Reshaping an antibody against a bacterial acetyltransferase

The target is a bacterial ribosomal-protein-S5p-alanine acetyltransferase, and the binder is an antibody Fv made of a VH and a VL chain.

Target sequence: MKLETERMILRPWAETDAADLYEVAKDDRVGPIAGWPPHSCAEESADIIRTVFNLDEVYATELKANGRAVGCIGILIGENSNFDISQREGEIAYWIGVPYQGQGLIPEAVREVMRHAFETLELDALWCGYFENNEQSHRAQAKCGFRHHHTEENKFNQFLNDYRTEHISRITREEWLAQQ

Starting design: VH: QVQLQESGPGLVKPSETLSLTCTVSGGSISSNNYFWGWIRQPPGKGLEWIGSIDFKGVAFYNPSLKSRVTISVDTSKNQFSLKMNSMTAADTAVYYCARAYLKFSISLVYVAGNYFQYWGQGTLVTVSS VL: QSALTQPPSVSGAPGQRVAISCTGSSANSGAIYSVHWYQQLPRTAPKLLIYGSSLRPSGVPDRFSGSQSGTSASLVITGLQPEDEADYFCQSSGKSPFSGVFGTGTKVTVL

Modelled complex:
């Protein structure tokens, strides 16, 4: 499946994207704020594409201006989600490379993915989380209509061996439709 | 309850190829949250990871064994398999199949990590002439 | 070239506390994500004892605990019982989350 925004093409990841993925994912300012370690080499990035990103509704964000994959966005439905949600609900998750942050690209991608989730996939609700102190993600979620639902404290992150507080937001199909 | 059972020959001649199959019951092999692994243990020694595979056929191998090992998956039979070429006496071991839980999220990449929750009973493979 | 080093053996009397270390080797530069622990009773398959460095699966007694600091992890058994006499293995993913690296193993003897 391929989606399109003003500045981006949202498309399935391909193994040929491994170099682009590594270039942005090796930066320790991208993964660790979201709870995962930087990629150590392009071969690891290719492994991530073949496994982690090889799911329905997981997209590379290809920037139209340069044709490069610069970030990731997806809908994790039901059991694929980090959250305890039904098969009629999805978790939106995303990240973008440092050079591309602060340009409104994430809210632009999130709005199109939300339209796809509610109109095409007919999901009942969407969920999104951000770790404590990630104010940029908090504001992006609020701009897209997500409302705070609850907070999960002391979540163990085994990949970075730390504990995190995650704020969980939700938007129902009804709430989304009322905003259109 | 998920159960795993190894099957295959207990005796292999030197230089021949070992072929083992693991049959999964009580659950599906087709799941994004699991990798299917082979681990061996020579008599009186420790555990050695051989390799793992997901249901999509993406395989990872112990570098020391990679040149002679192939792991494959058959989702229609709910099975995964190990082939190991050029067997020697040093390859005599109990061979286990196991299911690893490894859950990913695109925002976290690794939510829960790569631990083997369910194991088969193991099958002894002796390499002898 | 083991990436994870454990003491070959530890021992204790019933009721005592024993600890088993698991340390990253120079071959893996001590790069361990989280550490998992397995108990192997004689002539049986390994059994998952601790995952995610400190979490217990259902059915594992709370006298087993795990912890991790940097490149080192520890399994602690308090209130040692005769049935705890077994081999114990740590395991980590090493540099790749998809690979498995087992420790050298520790025999626990109950005196």
């Amino acid at each position: 499946m391929k989606l399109e925004t003003e500045r981006m093409i949202l498309r399935p990841w391909a193994e040929t994207d491994a170099a682009d993925l590594y270039e942005v994912a090796k930066d320790d300012r991208v993964g660790p704020i979201a709870g995962w370690p930087p990629h150590s080499c392009a071969e690891e990035s290719a492994d991530i594409i073949r496994t982690v990103f090889n799911l329905d509704e997981v997209y590379a964000t290809e920037l139209k201006a340069n044709g490069r994959a610069v970030g990731c966005i997806g809908i994790l439905i039901g059991e694929n989600s980090n959250f305890d949600i039904s098969q009629r609900e999805g978790e939106i998750a995303y990240w973008i490379g440092v050079p591309y942050q602060g340009q409104g690209l994430i809210p632009e991608a999130v709005r199109e993915v939300m339209r796809h989730a509610f109109e095409t996939l007919e999901l009942d609700a969407l969920w999104c989380g951000y770790f404590e102190n990630n104010e940029q993600s908090h504001r992006a979620q609020a701009k897209c209509g997500f409302r705070h639902h609850h907070t999960e404290e002391n979540k163990f992150n085994q990949f970075l061996n730390d504990y995190r507080t995650e704020h969980i937001s939700r938007i129902t199909r009804e709430e989304w439709l009322a905003q259109q | 309850q998920v159960q795993l059972q190894e099957s295959g020959p207990g005796l292999v001649k030197p230089s021949e190829t070992l072929s083992l199959t693991c049959t999964v019951s009580g659950g599906s092999i087709s799941s994004n949250n699991y990798f299917w692994g082979w681990i061996r243990q020579p008599p009186g020694k420790g555990l050695e990871w051989i390799g793992s595979i997901d249901f999509k056929g993406v395989a990872f191998y112990n570098p020391s064994l990679k040149s002679r090992v192939t792991i494959s998956v058959d989702t229609s039979k709910n099975q995964f398999s190990l082939k190991m070429n050029s067997m020697t006496a040093a390859d005599t071991a109990v061979y286990y199949c196991a299911r690893a839980y490894l859950k990913f999220s695109i925002s976290l990449v690794y939510v829960a990590g790569n631990y083997f929750q369910y194991w088969g009973q193991g099958t002894l493979v002796t390499v002898s002439s | 070239q083991s990436a994870l080093t454990q003491p070959p053996s530890v021992s204790g009397a019933p009721g005592q506390r024993v600890a088993i270390s698991c340390t990253g080797s120079s071959a893996n530069s001590g790069a361990i994500y989280s550490v998992h622990w397995y108990q192997q009773l004689p002539r049986t398959a390994p059994k998952l004892l601790i995952y995610g460095s400190s979490l217990r699966p259902s059915g594992v007694p709370d006298r087993f605990s795990g912890s991790q600091s940097g490149t080192s992890a520890s399994l602690v058994i308090t209130g040692l019982q005769p049935e705890d006499e077994a081999d114990y293995f740590c395991q980590s993913s090493g540099k790749s989350p998809f690979s498995g690296v087992f420790g050298t193993g520790t025999k626990v003897t109950v005196l």

The site takes in a helical stretch from E44 to F53, strand residues including V58, A93 and W95, and two loop segments, W36 to H39 and Q158 to L160. Binder residues always carry VH or VL, and unlabelled residues are the target's. Numbering runs sequentially along each chain rather than following an antibody scheme.

Every structure and binding effect here, however plausible, is computed and not measured. Each design is built on the current lead and compared with it, beginning with the starting design.

Problem: VH I106, in CDR-H3, lies against F53, V58, C72, I73, G74 and A93. What does the swap VH I106V do?

Solution: Predicted affinity stays about level, and the swap is not kept. The valine trades those neighbours for F131, while VH V109 picks up F53 and VH K103 loses its hydrogen bond to the E79 backbone. The loop seems able to resettle around a smaller hydrophobic side chain.

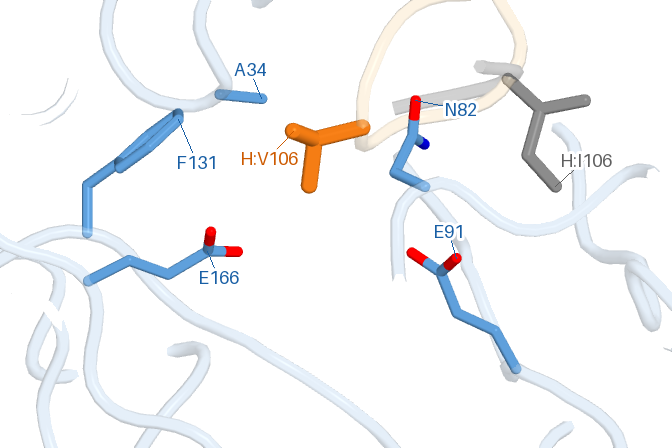
VH I106V near N82, E91 and F131, with the old binder laid onto the new pose, the old side chain gray, the new one orange and target residues blue. Here and below, any dashes link polar atoms that lie close in one sampled model; only those that persist from model to model count as bonds in the text.

Problem: VH S107 grazes A34, W36, E91, A93 and Y94, while VL S54 in CDR-L2 has no lasting contact. How does VH S107W with VL S54T fare?

Solution: The pair is predicted to weaken binding sharply, and the complex can no longer be modelled with confidence. Tryptophan is probably too bulky for a spot already hemmed in by the target, though neither swap is tested alone.

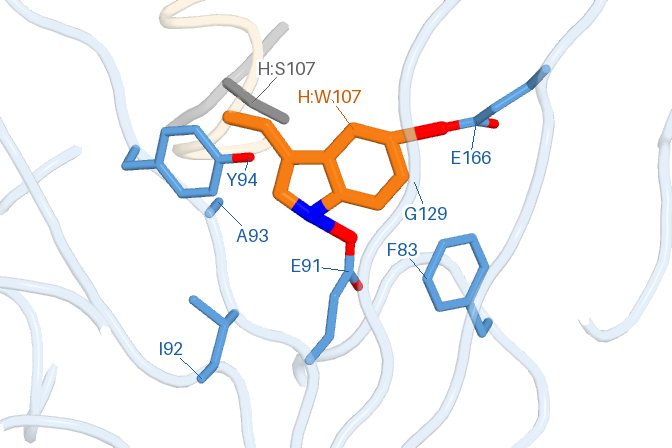
VH S107W with E91, A93 and Y94.

Problem: VH K56 in CDR-H2 rests on N54 and hydrogen-bonds to its backbone, VH I106 sits among F53, V58 and A93, the VH V111 backbone bonds to Q158, and VL P97 brushes E44. What follows from VH K56M, VH I106F, VH V111Y and VL P97L together?

Solution: The modelled interaction gets much weaker, with no reliable pose. Methionine lacks lysine's hydrogen-bonding tip, and two new aromatic rings may crowd CDR-H3, but the four effects cannot be separated.

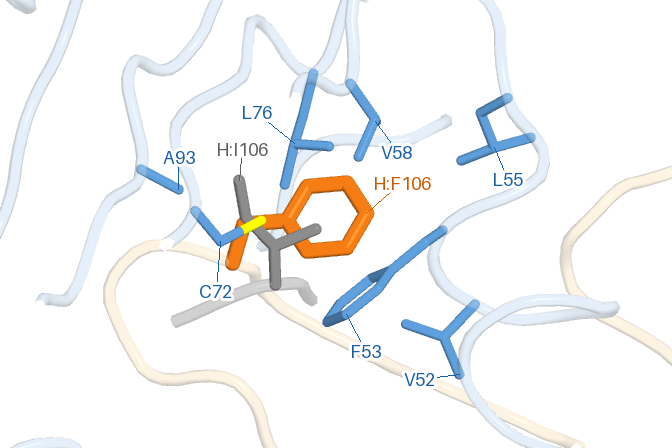
VH I106F with V52, F53, V58 and A93.

Problem: VH G113 in CDR-H3 makes a backbone hydrogen bond to Q158. What is the effect of VH G113K?

Solution: Predicted affinity falls steeply, and no dependable pose emerges. Glycine takes up minimal room and allows backbone angles that other residues resist, so lysine probably either collides with its surroundings or bends the loop away from Q158.

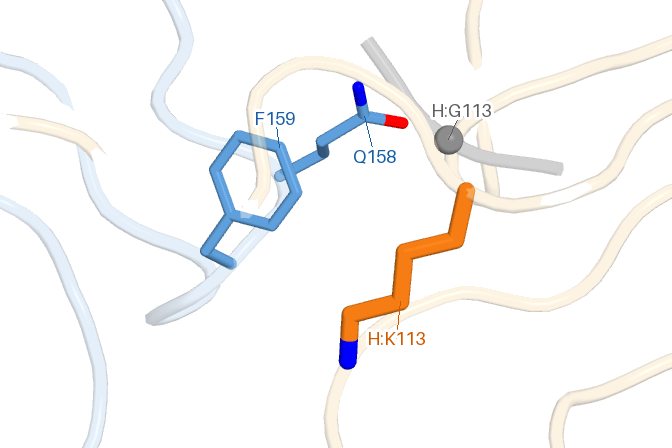
VH G113K with Q158 and F159.

Problem: VH K103 hydrogen-bonds to the backbone at E79 and S81, and VH A112 lightly meets Q158 and F159. What happens with VH K103E and VH A112E?

Solution: The predicted effect is negative, and the pose is uncertain. Glutamate cannot donate the bonds that lysine does, and added negative charge may be unwelcome near E79 or the ring of F159. Either swap could be responsible.

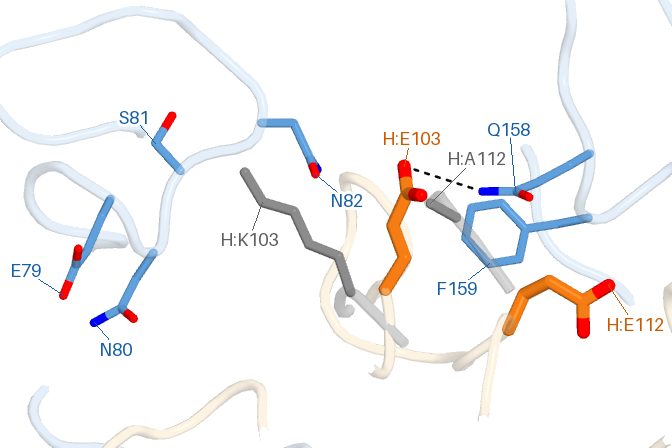
VH K103E and VH A112E with E79, S81, Q158 and F159.

Problem: VH N32 in CDR-H1 leans on L55, and VL P97 in CDR-L3 only just reaches E44. How do VH N32D and VL P97M compare with the current lead?

Solution: The modelled interaction is essentially unchanged, so the starting design stays. The aspartate still touches L55, the methionine reaches I48, and VH V109 gains F53. These extra hydrophobic contacts bring no evident net benefit.

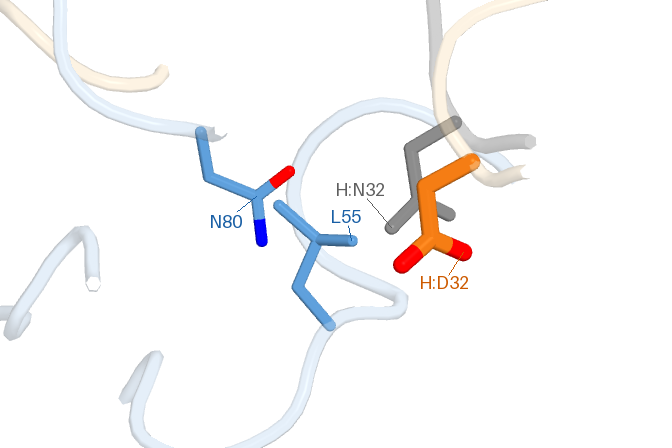
VH N32D with L55 and N80.

Problem: VL I32, in CDR-L1, has no persistent contact with the target. What comes of VL I32R?

Solution: This swap is predicted to strengthen binding, and the design becomes the current lead. The arginine forms a salt bridge with E44 and a hydrogen bond to the P38 backbone. Its length and positive charge probably let it reach partners that isoleucine cannot use.

Elsewhere, VH N32 bonds to N80, the VH V109 backbone bonds to H39, and VH Y110 settles against H39, while VH K103 lets go of E79.

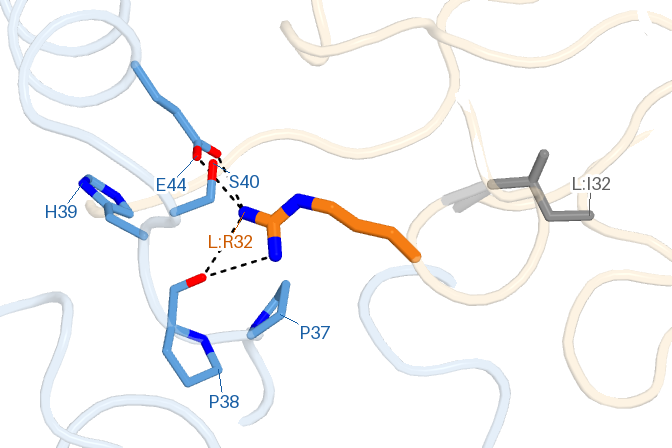
VL I32R with P38, H39 and E44, the old binder laid onto the new pose.

Problem: VH D54 stays clear of the target, VH S105 touches W36 and F159, and VH A112 touches Q158 and F159. VL S34 in CDR-L1 hydrogen-bonds to N161 and the Q158 backbone. What do VH D54S, VH S105E, VH A112S and VL S34G do together?

Solution: Predicted affinity falls. VL G34 has no stable contact, VH E105 and VH S112 keep only F159, and VH S54 remains uninvolved. VH Y110 gains F159, but the recently gained links to H39 and N80 disappear. A looser hold around Q158 is a likely contributor, though no swap is isolated.

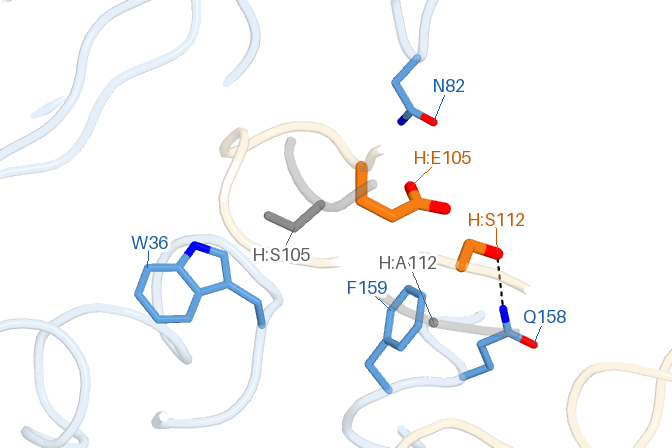
VH A112S and VH S105E with W36, Q158 and F159.

Problem: VH A59 skims R50, VH S105 meets W36 and F159, VL G52 skims F156 and N161, and VL F98 in CDR-L3 covers D47, I48 and T51. What about VH A59I, VH S105G, VL G52D and VL F98R?

Solution: The predicted effect is strongly negative, and the binder cannot be placed reliably. Arginine might seem a match for D47, but it replaces a ring that also covers the hydrophobic I48. That is one possible cause among four changes.

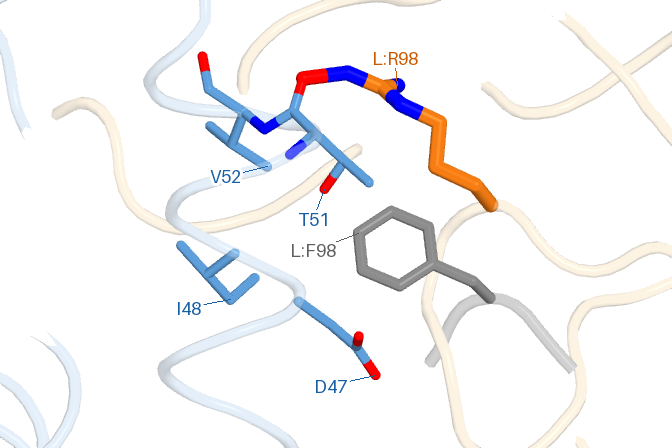
VL F98R with D47, I48 and T51.

Problem: VH K56 lies along N54 and hydrogen-bonds to its backbone. What does VH K56S do by itself?

Solution: The modelled interaction gets far weaker, leaving no trustworthy pose. Serine can donate a hydrogen bond but is probably too short to make this one. The earlier design containing VH K56M also fares badly, consistent with a need for both reach and a polar tip.

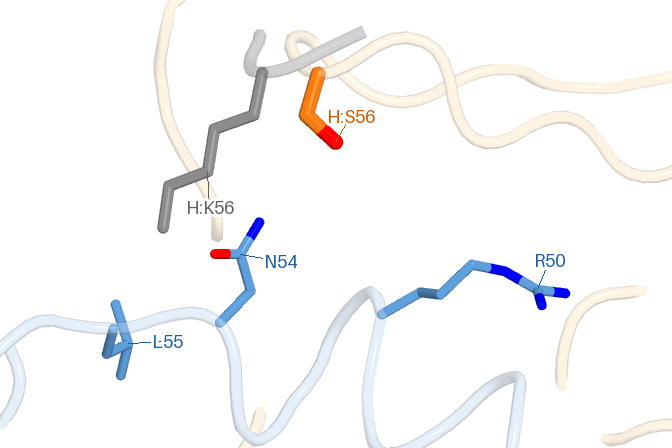
VH K56S with R50, N54 and L55.

Problem: VH Y110 in CDR-H3 contacts W36, P37, H39 and E44, with a hydrogen bond to E44. How does VH Y110Q fare?

Solution: The predicted effect is roughly neutral, and the current lead stands. Glutamine keeps W36 and P37, gives up H39 and E44, and adds F159. Neither the ring nor its bond to E44 appears essential.

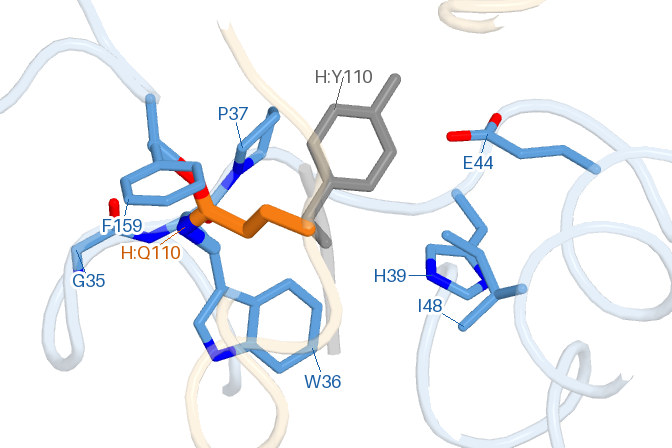
VH Y110Q with W36, P37, H39, E44 and F159.

Problem: VH V109 touches W36, H39 and W95, with a backbone bond to H39, and VL S34 bonds to Q158 and N161. What results from VH V109A with VL S34F?

Solution: Predicted affinity rises, and both swaps are carried forward. The alanine retains W36, W95 and the backbone bond, while the phenylalanine spreads across Q158, F159, L160 and N161. VH Y110 gains I48, and VH N32 leaves L55. Broad coverage by the ring may outweigh serine's two hydrogen bonds, although the alanine could share the credit.

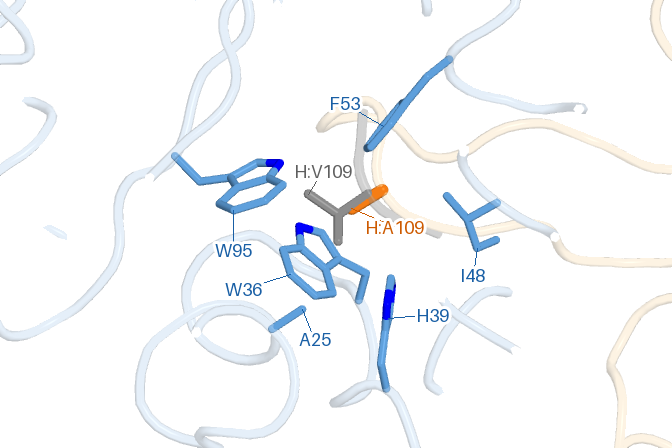
VH V109A with W36, H39, F53 and W95.

Problem: VH K103 now rests on Q158 and F159. VH Y110 contacts P37, H39, E44 and I48 and bonds to E44. What do VH K103E and VH Y110R bring?

Solution: They are predicted to weaken binding greatly. Yet the glutamate bonds to Q158 and touches F159, and the arginine forms a salt bridge with E44 while meeting W36, P37 and F159. VL S96 also gains a bond to D47, and VH V58 touches T51. The contacts do not explain the drop, but both designs containing VH K103E lose ground, which casts suspicion on it.

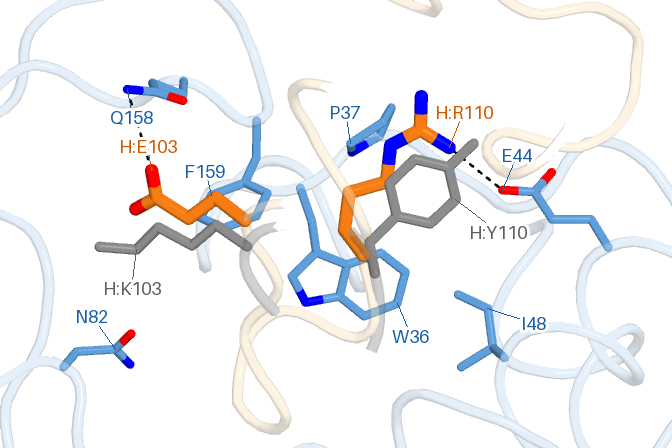
VH Y110R and VH K103E with P37, E44, Q158 and F159.

Problem: VL F98 sits on the target helix at D47, I48 and T51. What is the effect of VL F98V?

Solution: The modelled interaction gets weaker. Valine keeps D47 and T51 but misses I48, and VL R32 loses its bond to P38. Fresh contacts from VH N32, VH F35 and VH Y110 do not compensate. The helix face seems to favor a large hydrophobic side chain, which also fits the design containing VL F98R.

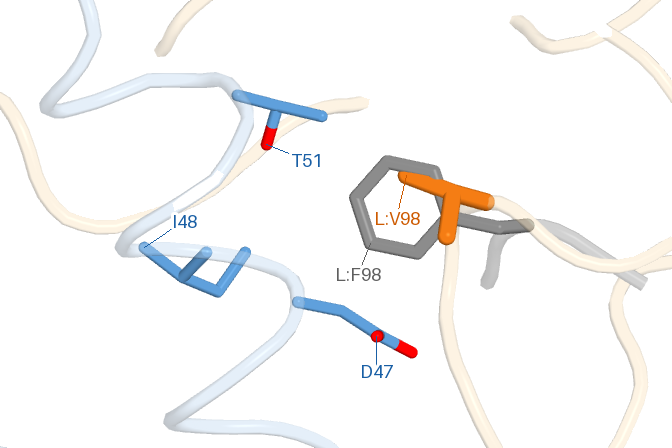
VL F98V with D47, I48 and T51.

Problem: VH N32 grazes L55 and N80, the VH S107 backbone bonds to W95, VH Y110 contacts P37, H39, E44 and I48, and VL K95 brushes E44. How do VH N32H, VH S107A, VH Y110Q and VL K95D fare together?

Solution: The predicted effect is positive, and this design becomes the current lead. VH Q110 rests on P37 and bonds to its backbone. VH A107 lightly touches W36 and A93 to W95, VH H32 grazes N80, and VL D95 makes no regular contact. VH I106 gains A93 and a backbone bond to W95, VH K56 gains packing against N54, and VL F34 loses F159.

The CDR-H3 tip may be seated better, but no single swap earns the credit, and VH Y110Q alone is neutral in an earlier lead.

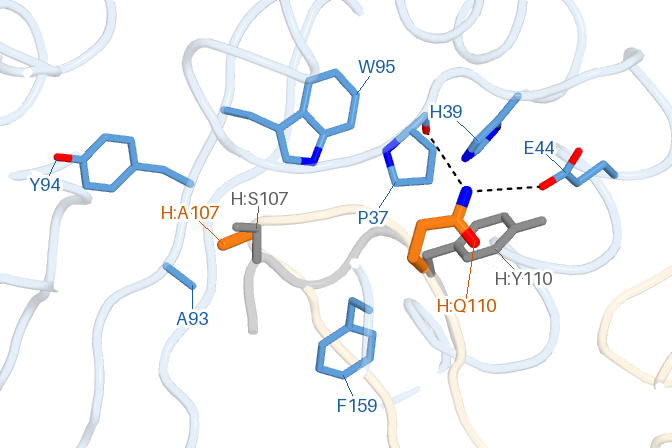
VH Y110Q and VH S107A with P37, A93, Y94 and W95.

Problem: VH F60 in CDR-H2 lies on D47 and T51, VH K103 and VH L108 both meet F159, and VL F98 covers D47, I48 and T51. What follows from VH F60Y, VH K103R, VH L108Q and VL F98V?

Solution: Predicted affinity drops heavily, and the pose becomes unreliable. VL F98V is already unfavorable alone, and a polar glutamine in place of leucine beside F159 may add to the loss.

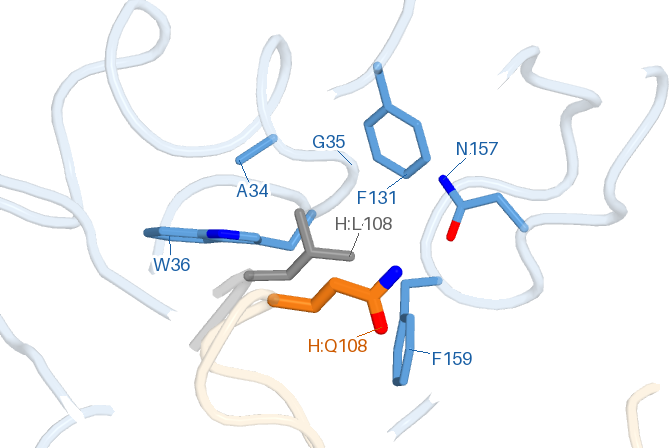
VH L108Q with W36, F131 and F159.

The best design overall carries VH N32H, VH S107A, VH V109A, VH Y110Q, VL I32R, VL S34F and VL K95D. It is predicted to bind much more strongly than the starting design, with a confidently modelled interface.

Final design: VH: QVQLQESGPGLVKPSETLSLTCTVSGGSISSHNYFWGWIRQPPGKGLEWIGSIDFKGVAFYNPSLKSRVTISVDTSKNQFSLKMNSMTAADTAVYYCARAYLKFSIALAQVAGNYFQYWGQGTLVTVSS VL: QSALTQPPSVSGAPGQRVAISCTGSSANSGARYFVHWYQQLPRTAPKLLIYGSSLRPSGVPDRFSGSQSGTSASLVITGLQPEDEADYFCQSSGDSPFSGVFGTGTKVTVL

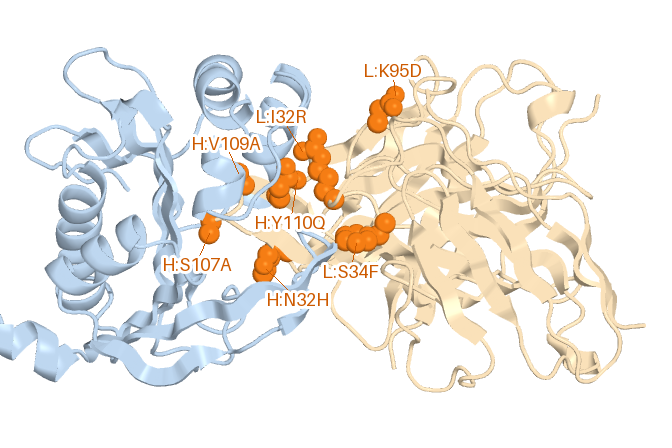
The whole final complex, with the target pale blue, the binder pale orange and side chains that differ from the start as orange spheres.

The predictions favor a binder that holds the target helix with a large hydrophobic ring at VL 98, beside VH F60, and flanks it with two long, positive side chains: arginine at VL 32 for E44 and P38, and lysine at VH 56 for N54. Around Q158 to N161 they favor phenylalanine at VL 34, tested only alongside VH V109A, with VH K103, VH S105, VH L108 and VH A112 gathered on F159.

In CDR-H3, the predictions favor an aliphatic residue at VH 106, small residues at VH 107 and VH 109, and glycine at VH 113, while VH 110 accepts tyrosine or glutamine. They argue against shrinking VH K56 or VL F98 and against replacing VH G113 with a long side chain. Less certainly, because these swaps never come alone, they also argue against bulk at VH 107 and glutamate at VH 103.